# Remodelling a nanobody against ribosomal protein uL18

A phenylalanine on a β-strand, with a tyrosine and an isoleucine nearby, gave this otherwise largely polar site a hydrophobic patch. It belonged to the target, bacterial large ribosomal subunit protein uL18. Every structure and binding outcome described here was computed rather than measured.

Target sequence: MAKQSDKLSARSKRIRKIRKKVTGTPERPRMRVFRSNRHIYVQIIDDTMQKTLVSMSSDDKSFDGSDVKGKKEKAAKVGEIVAQRAIEAGINKVVFDRGGNLYHGRVKALSEGARKGGLVL

Starting nanobody: EVQLLESGGGEVQPGGSLRLSCAASGFTISSAHMSWYRQAPGKQREWVSTILKDGGPFYAESVKGRFTISRDNAKNTLYLQMSSLRAEDTAVYYCAKEPGSGFFSTAADSYDYWGQGTLVTVKP

A model of the two together, with the target as the first chain:
Amino acid sequence: MAKQSDKLSARSKRIRKIRKKVTGTPERPRMRVFRSNRHIYVQIIDDTMQKTLVSMSSDDKSFDGSDVKGKKEKAAKVGEIVAQRAIEAGINKVVFDRGGNLYHGRVKALSEGARKGGLVL
Amino acid sequence: EVQLLESGGGEVQPGGSLRLSCAASGFTISSAHMSWYRQAPGKQREWVSTILKDGGPFYAESVKGRFTISRDNAKNTLYLQMSSLRAEDTAVYYCAKEPGSGFFSTAADSYDYWGQGTLVTVKP
């Protein structure tokens, strides 16, 4: 039961991922997250124009991570900053694109930071 | 002057393999995030893969597990190893350099430097 249920769940997730694209609109652009070993990157993209509207990362020269410890705390701060910039640019809602990453750890922390910064995800 | 020159395209059977090269000049390839894009006839330029200056490669979902991005710092050259090729992989493949500020995006308008492209044709 549990083994077959886990197998069906994983297959169902794979099928949905293959058949479904996360796309944004000008009114609700796509917020895409990438992780590396050392950094987290986030972009808010207008897919209709293939244009980056707002971005932030822990690798950005303007990012000041000196007041936080650890990768999750930096990810949360990146999320909050990108959300604040999005709000200033008139973007209130986004479609969250995890890029294949699980909703966990740094990705979750970034998402929570973005909500704290005022974005509807 | 930054220049990027793609090569290695050609015709291949379904299931085949190709290795694309992008010779870089005017900068050190290890100091920048580097990307591959592709453009099929009648479609917009599509992000394929990025290799960051700190390592961690990223791939579009449609190519994950089949394509591998890498670079050879001694030759200042970016590579895209393509395997298990399918008809939908037919496109002109472009190499691109991000502006160097730590900026990384899949949005094509975010890149200032592009090669001329190399055509990959996967036969029906």

Residues are numbered sequentially along each chain, without an antibody numbering scheme. In the starting model, the binder's Trp47 (framework), Phe58 (CDR2), and Phe104 and Thr106 (CDR3) gathered around target Phe34, while more of CDR3 lay along target Lys51 and Thr52. Each step made replacements in the running best binder, initially this starting nanobody.

## Step 1: Ala107 to Gly

With Ala107 to Gly, predicted binding came out far weaker than for the running best. The CDR3 alanine had rested against target Ile45, Lys51 and Thr52, whereas the variant could not be placed reliably. Glycine removes a methyl group and frees the backbone, and either effect may have mattered in this sequence background.

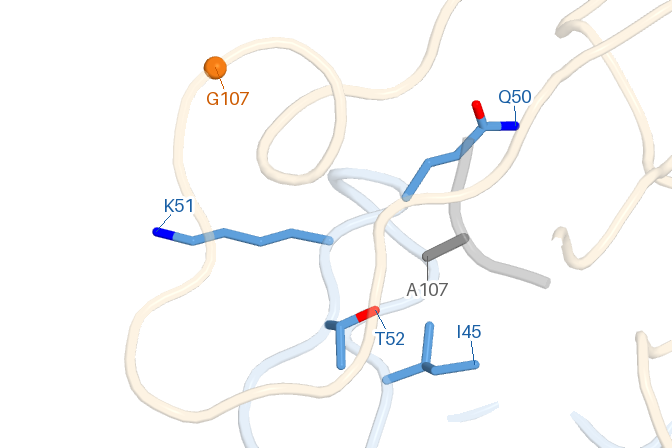
Ala107 to Gly laid onto the earlier pose, with the old side chain gray, the new residue orange, and target Ile45, Gln50, Lys51 and Thr52 blue. These views use one predicted model apiece and draw its polar contacts as dashes; the description keeps to bonds found in a majority of the models.

## Step 2: Thr106 to Ile

With Thr106 to Ile in place, predicted binding rose. Threonine had touched target Phe34 and made a backbone hydrogen bond to target Gln43. Isoleucine kept both and also reached target Ile45, probably because it retains threonine's branched shape while offering more nonpolar surface. Elsewhere, binder Ala108 gained a backbone hydrogen bond with target Gln50, and binder Gln44 lost its bond to that residue. The replacement was carried forward.

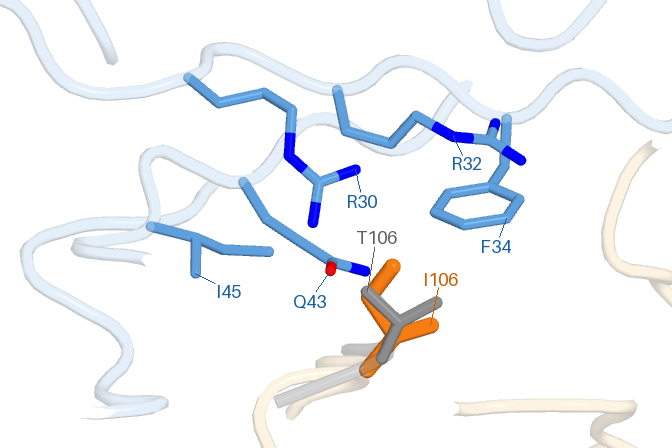
Thr106 to Ile beside target Phe34, Gln43 and Ile45.

## Step 3: Ala107 to Gly and Ala108 to Leu

Carrying Ala107 to Gly and Ala108 to Leu, the binder was predicted to attach far less firmly. These CDR3 alanines had covered target Ile45 and Gln50 through Thr52, with Ala108 supplying the backbone bond to target Gln50. No dependable arrangement emerged for the pair, so its new contacts could not be read, and it was set aside.

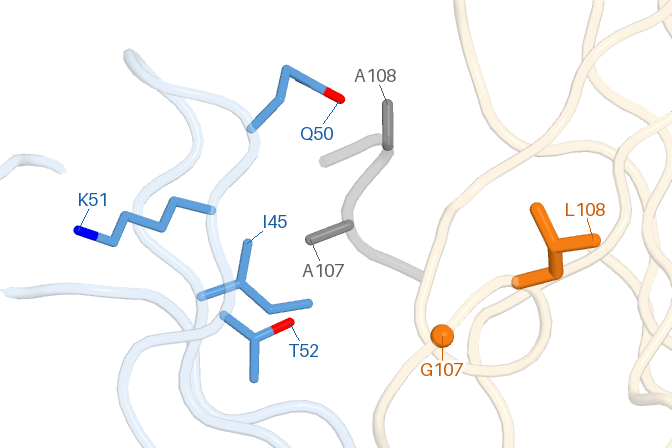
Ala107 to Gly and Ala108 to Leu on the earlier pose, near target Ile45, Gln50, Lys51 and Thr52.

## Step 4: Phe58 to Met

Bearing Phe58 to Met, the binder was modelled to bind less strongly. In the running best, this CDR2 ring lay against target Phe34, Arg35 and Tyr41. Methionine reached only Phe34, and the bond between binder Ala108 and target Gln50 also disappeared. A flexible chain apparently covered this aromatic surface less well than a flat ring.

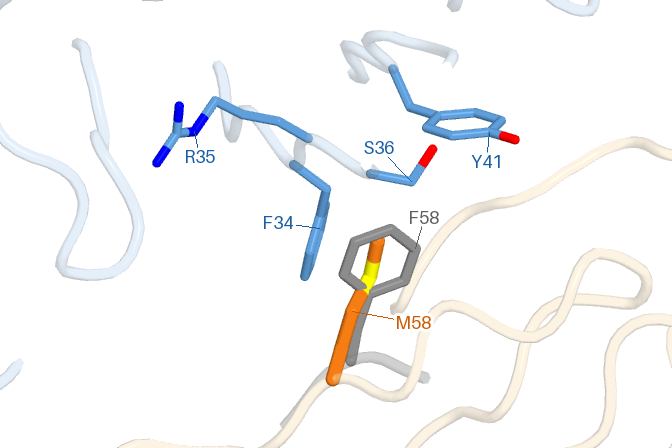
Phe58 to Met beside target Phe34, Arg35, Ser36 and Tyr41.

## Step 5: Ile106 to Phe and Ala108 to Gln

The variant with Ile106 to Phe and Ala108 to Gln showed much poorer predicted binding. The old residues had met target Phe34, Gln43, Ile45 and Gln50, but the new complex was too uncertain to interpret. Phenylalanine may have been too bulky for the space isoleucine filled, although its effect could not be separated from the glutamine's.

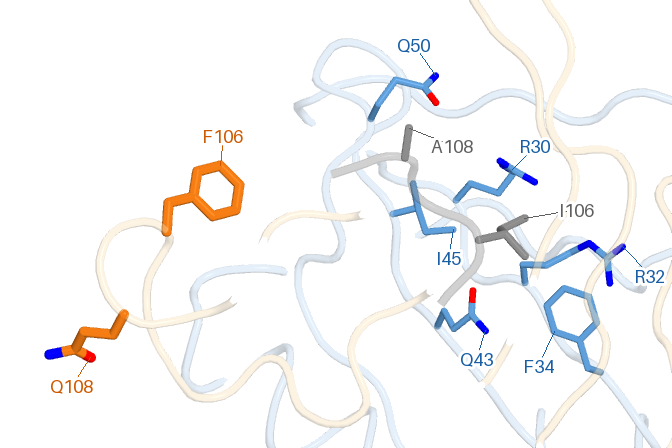
Ile106 to Phe and Ala108 to Gln on the earlier pose, near target Phe34, Gln43, Ile45 and Gln50.

## Step 6: Phe104 to Leu and Ala108 to Phe

With Phe104 to Leu and Ala108 to Phe, computed binding came out far weaker than for the running best. Binder Phe104 had nestled against target Phe34 and Tyr41 while its backbone bonded to target Gln43. The variant found no convincing position. Loss of aromatic packing was a plausible cause, as was the new bulk beside target Gln50.

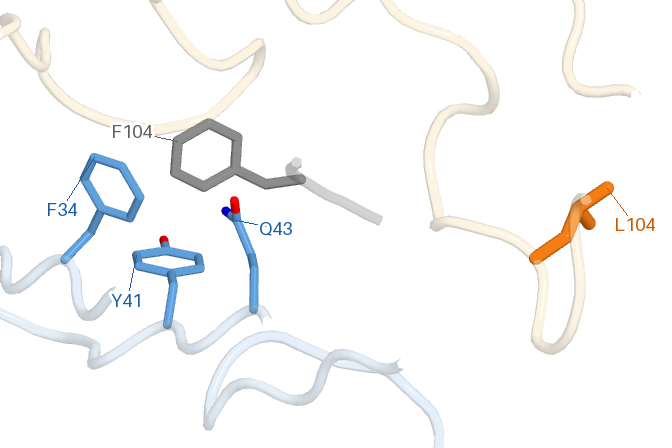
Phe104 to Leu on the earlier pose, near target Phe34, Tyr41 and Gln43.

## Step 7: Phe58 to Leu and Ser110 to His

With Phe58 to Leu and Ser110 to His in place, predicted binding fell. Like methionine, leucine kept target Phe34 but lost target Arg35 and Tyr41. In CDR3, histidine made no lasting contact where serine had hydrogen-bonded to target Thr52, and binder Ala108 lost its backbone bond. Binder Asp54 no longer sat near the like-charged target Asp59, but any relief apparently did not offset these losses.

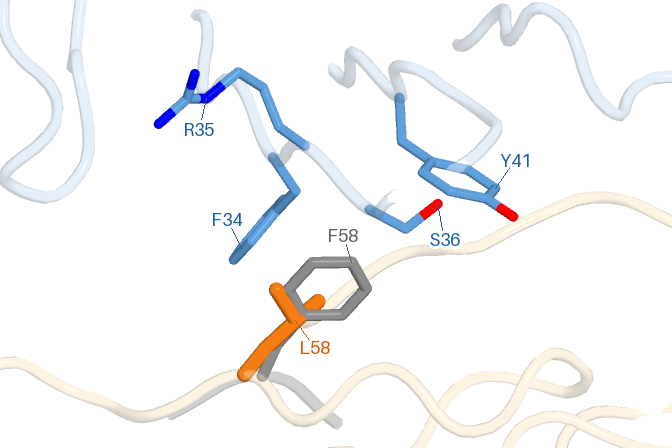
Phe58 to Leu beside target Phe34, Arg35, Ser36 and Tyr41.

## Step 8: Phe58 to His, Tyr59 to Ala and Asp109 to Glu

Carrying Phe58 to His, Tyr59 to Ala and Asp109 to Glu, the binder was expected to attach less firmly. Histidine touched target Phe34 and Arg35 and bonded to the latter's backbone, but lost target Tyr41. Binder Ala59 made a backbone bond to target Arg32, which tyrosine had only grazed. Binder Glu109 gave up aspartate's packing and backbone bond with target Gln50 and merely brushed target Lys51.

The whole binder shifted, gaining contacts at target Arg32, Ser36 and Tyr41 while its Phe103 and Ala107 left target Thr52. Those gains seemingly did not repay the loosening of CDR3.

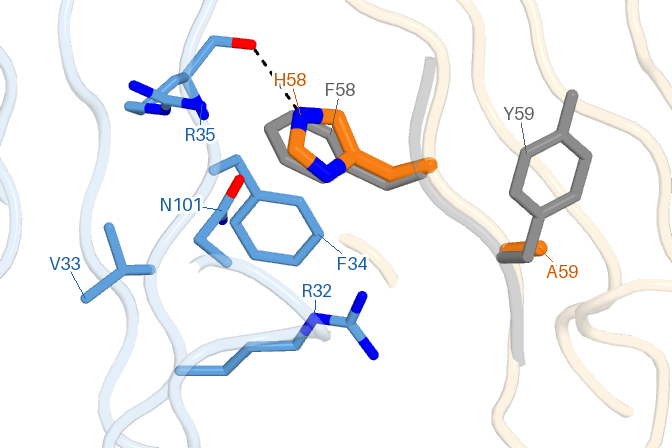
Phe58 to His and Tyr59 to Ala near target Arg32, Phe34 and Arg35, with the old binder laid onto the new pose.

## Step 9: Asp54 to Ser and Asp109 to Asn

Bearing Asp54 to Ser and Asp109 to Asn, the binder was predicted to bind much less strongly. Its Asp54, in CDR2, had lain near target Asp59, while its Asp109 had engaged target Gln50 and Lys51. The variant could not be positioned with confidence. Losing a negative charge beside the lysine may have outweighed any relief of repulsion, but neither replacement was tested alone.

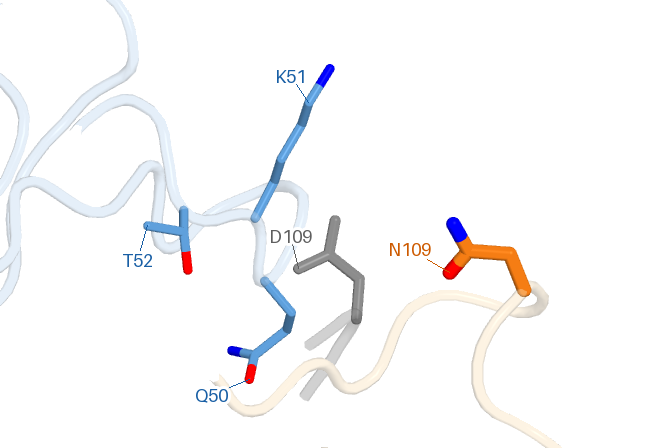
Asp109 to Asn on the earlier pose, near target Gln50, Lys51 and Thr52.

## Step 10: Glu98 to Gln, Ala107 to Gly and Ala108 to Leu

The variant with Glu98 to Gln, Ala107 to Gly and Ala108 to Leu showed better predicted binding, and all three were carried forward. Glycine traded alanine's packing for a backbone hydrogen bond to target Thr52, and leucine preserved the packing and backbone bond at target Gln50. Binder Phe103 and Ser110 lost their contacts with target Thr52, and binder Asp109 its bond to target Gln50.

Only Glu98 to Gln distinguished this variant from that of step 3, so it made the difference in this background. Neither residue at this CDR3 position touched the target steadily, leaving the rescue unexplained by contacts. Removing the charge may have altered the loop's preferred shape.

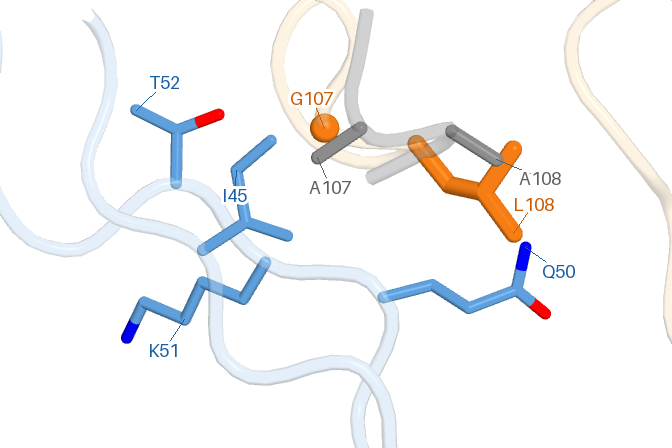
Ala107 to Gly and Ala108 to Leu beside target Ile45, Gln50, Lys51 and Thr52.

## Step 11: Tyr59 to Gln, Ile106 to His and Asp109 to Gln

With Tyr59 to Gln, Ile106 to His and Asp109 to Gln, modelled binding came out far weaker than for the running best. The tyrosine's backbone had bonded to target Arg32, the isoleucine had bridged target Phe34 and Ile45, and the aspartate had touched target Lys51. No trustworthy complex remained. A polar ring on the hydrophobic patch was one possible cause among the three changes.

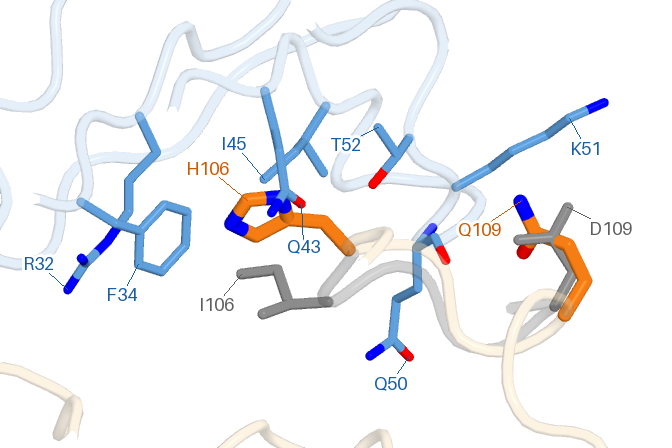
Ile106 to His and Asp109 to Gln on the earlier pose, near target Phe34, Ile45 and Lys51.

## Step 12: Phe104 to Tyr

With Phe104 to Tyr in place, predicted binding fell sharply. Phenylalanine had fitted against target Phe34 and Tyr41, yet one added hydroxyl left the binder without a reliable placement. The ring probably occupied a snug space with no room, or no hydrogen-bonding partner, for a polar tip.

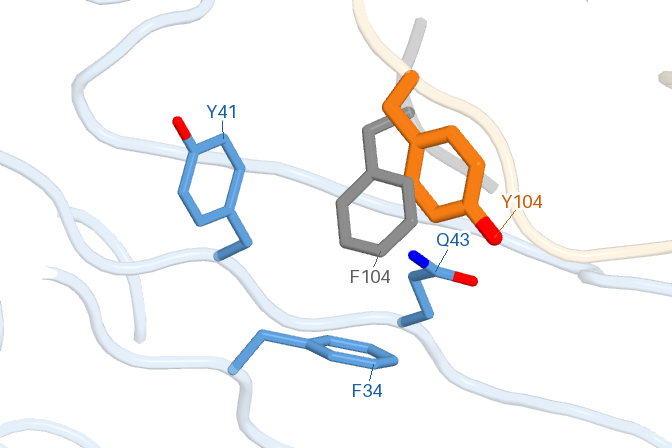
Phe104 to Tyr on the earlier pose, near target Phe34, Tyr41 and Gln43.

## Step 13: Phe104 to Asn, Ser105 to Arg and Gly107 to Ser

Carrying Phe104 to Asn, Ser105 to Arg and Gly107 to Ser, the binder was computed to attach far less firmly. Its Ser105 and Gly107 had both hydrogen-bonded to target Thr52, and the variant's contacts were unresolved. Losing the ring at position 104 fitted the earlier results, although a long cation replacing a small serine could also have disrupted CDR3.

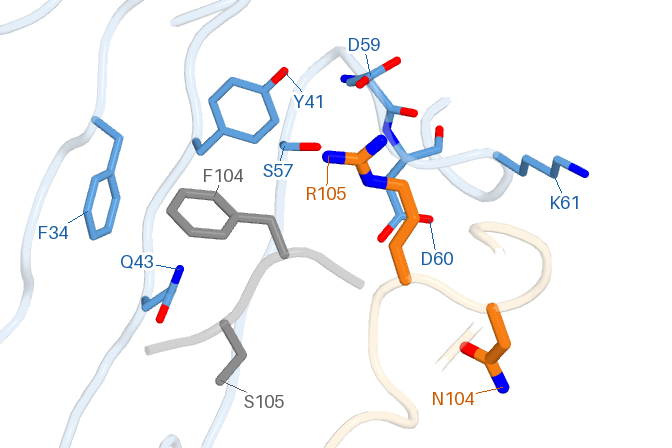
Ser105 to Arg and Phe104 to Asn on the earlier pose, near target Phe34, Tyr41, Gln43 and Asp60.

## Step 14: Ile106 to Asn

Bearing Ile106 to Asn, the binder was predicted to bind far less strongly. The fit against target Phe34 and Ile45 gave way to an uncertain complex. Asparagine is close to isoleucine in size, so this single replacement suggested a need for nonpolar surface or for the β-branching that isoleucine and threonine share.

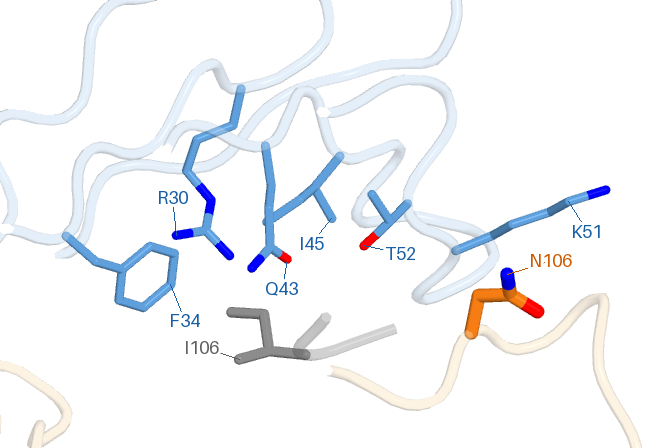
Ile106 to Asn on the earlier pose, near target Phe34, Gln43 and Ile45.

## Step 15: Tyr59 to Ile and Gly100 to Ser

The variant with Tyr59 to Ile and Gly100 to Ser showed better computed binding, and both replacements were kept. In CDR2, isoleucine lost tyrosine's backbone bond to target Arg32 and formed no persistent contact. Binder position 100, in CDR3, had none before or after. The contacts therefore did not explain the gain, and neither replacement could be credited alone.

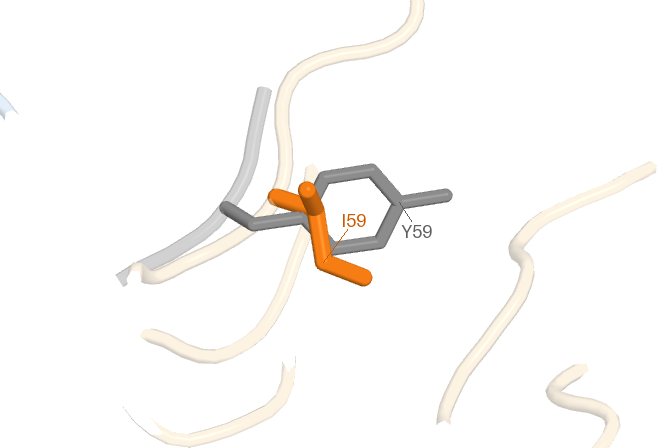
Tyr59 to Ile, with no target residue close enough to be drawn.

## Step 16: Leu52 to Phe, Ile59 to Tyr and Ser110 to Ala

With Leu52 to Phe, Ile59 to Tyr and Ser110 to Ala, predicted binding came out far weaker than for the running best. The new CDR2 ring added target Phe34 to leucine's contact with target Tyr41. The restored tyrosine skimmed target Arg32, and binder position 110 remained without a steady partner.

Binder Asp54 exchanged its proximity to target Asp59 for a hydrogen bond to target Ser36. However, binder Phe58 lost target Tyr41, and binder Phe103 lost target Asp60. The larger ring may have displaced useful neighbours, though the contacts hardly accounted for so large a drop.

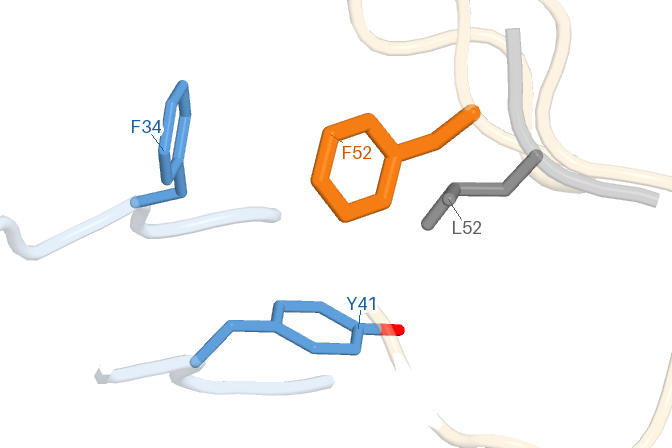
Leu52 to Phe beside target Phe34 and Tyr41.

## Step 17: Leu108 to Gln

With Leu108 to Gln in place, modelled binding fell. Glutamine retained both the packing and the backbone hydrogen bond with target Gln50, so the contacts offered no explanation. Leucine stayed at this CDR3 position.

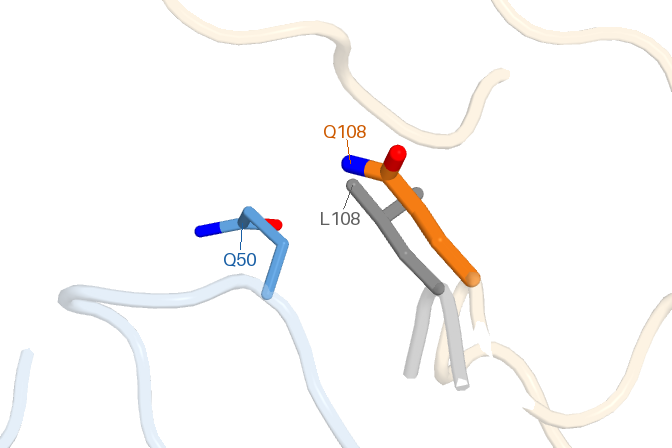
Leu108 to Gln beside target Gln50.

## The resulting design

The overall best was the design from step 15, predicted to bind far better than the start. It carried Tyr59 to Ile, Glu98 to Gln, Gly100 to Ser, Thr106 to Ile, Ala107 to Gly and Ala108 to Leu, and its interface was modelled with confidence.

Final nanobody: EVQLLESGGGEVQPGGSLRLSCAASGFTISSAHMSWYRQAPGKQREWVSTILKDGGPFIAESVKGRFTISRDNAKNTLYLQMSSLRAEDTAVYYCAKQPSSGFFSIGLDSYDYWGQGTLVTVKP

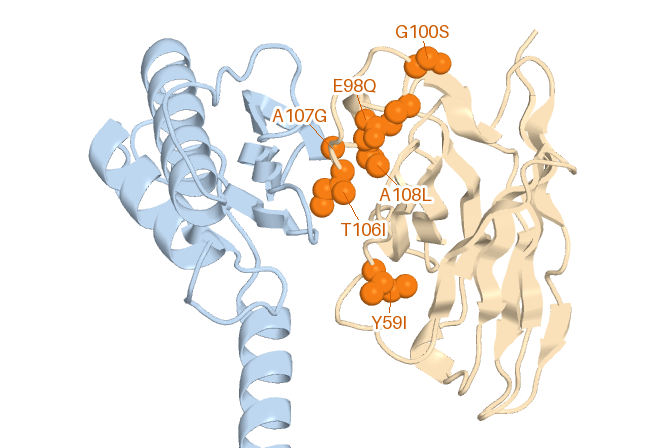
The whole final complex, with the target pale blue, the binder pale orange and side chains that differ from the start as orange spheres.

## What this target wants from a binder

The predictions favored a closely fitted hydrophobic cluster around target Phe34, Tyr41 and Ile45. The binder supplied it with phenylalanines at 58 and 104 and a branched aliphatic residue, isoleucine, at 106, supported by Trp47 and Leu52. Hydrogen bonds held CDR3 alongside: the backbones of binder 104 and 106 met target Gln43, that of binder Leu108 met target Gln50, and binder Ser105 and Asp109 bonded to target Thr52.

Single replacements argued against methionine at binder position 58, tyrosine at 104, asparagine at 106 and glutamine at 108. Combined replacements cautioned, less directly, against rings at 52 and 106 and against changing Asp109. Glycine at 107 was favored only together with Gln98 and Leu108. The predictions thus favored preserving the hydrophobic cluster and judging loop residues in combination, including those with no steady contact with the target.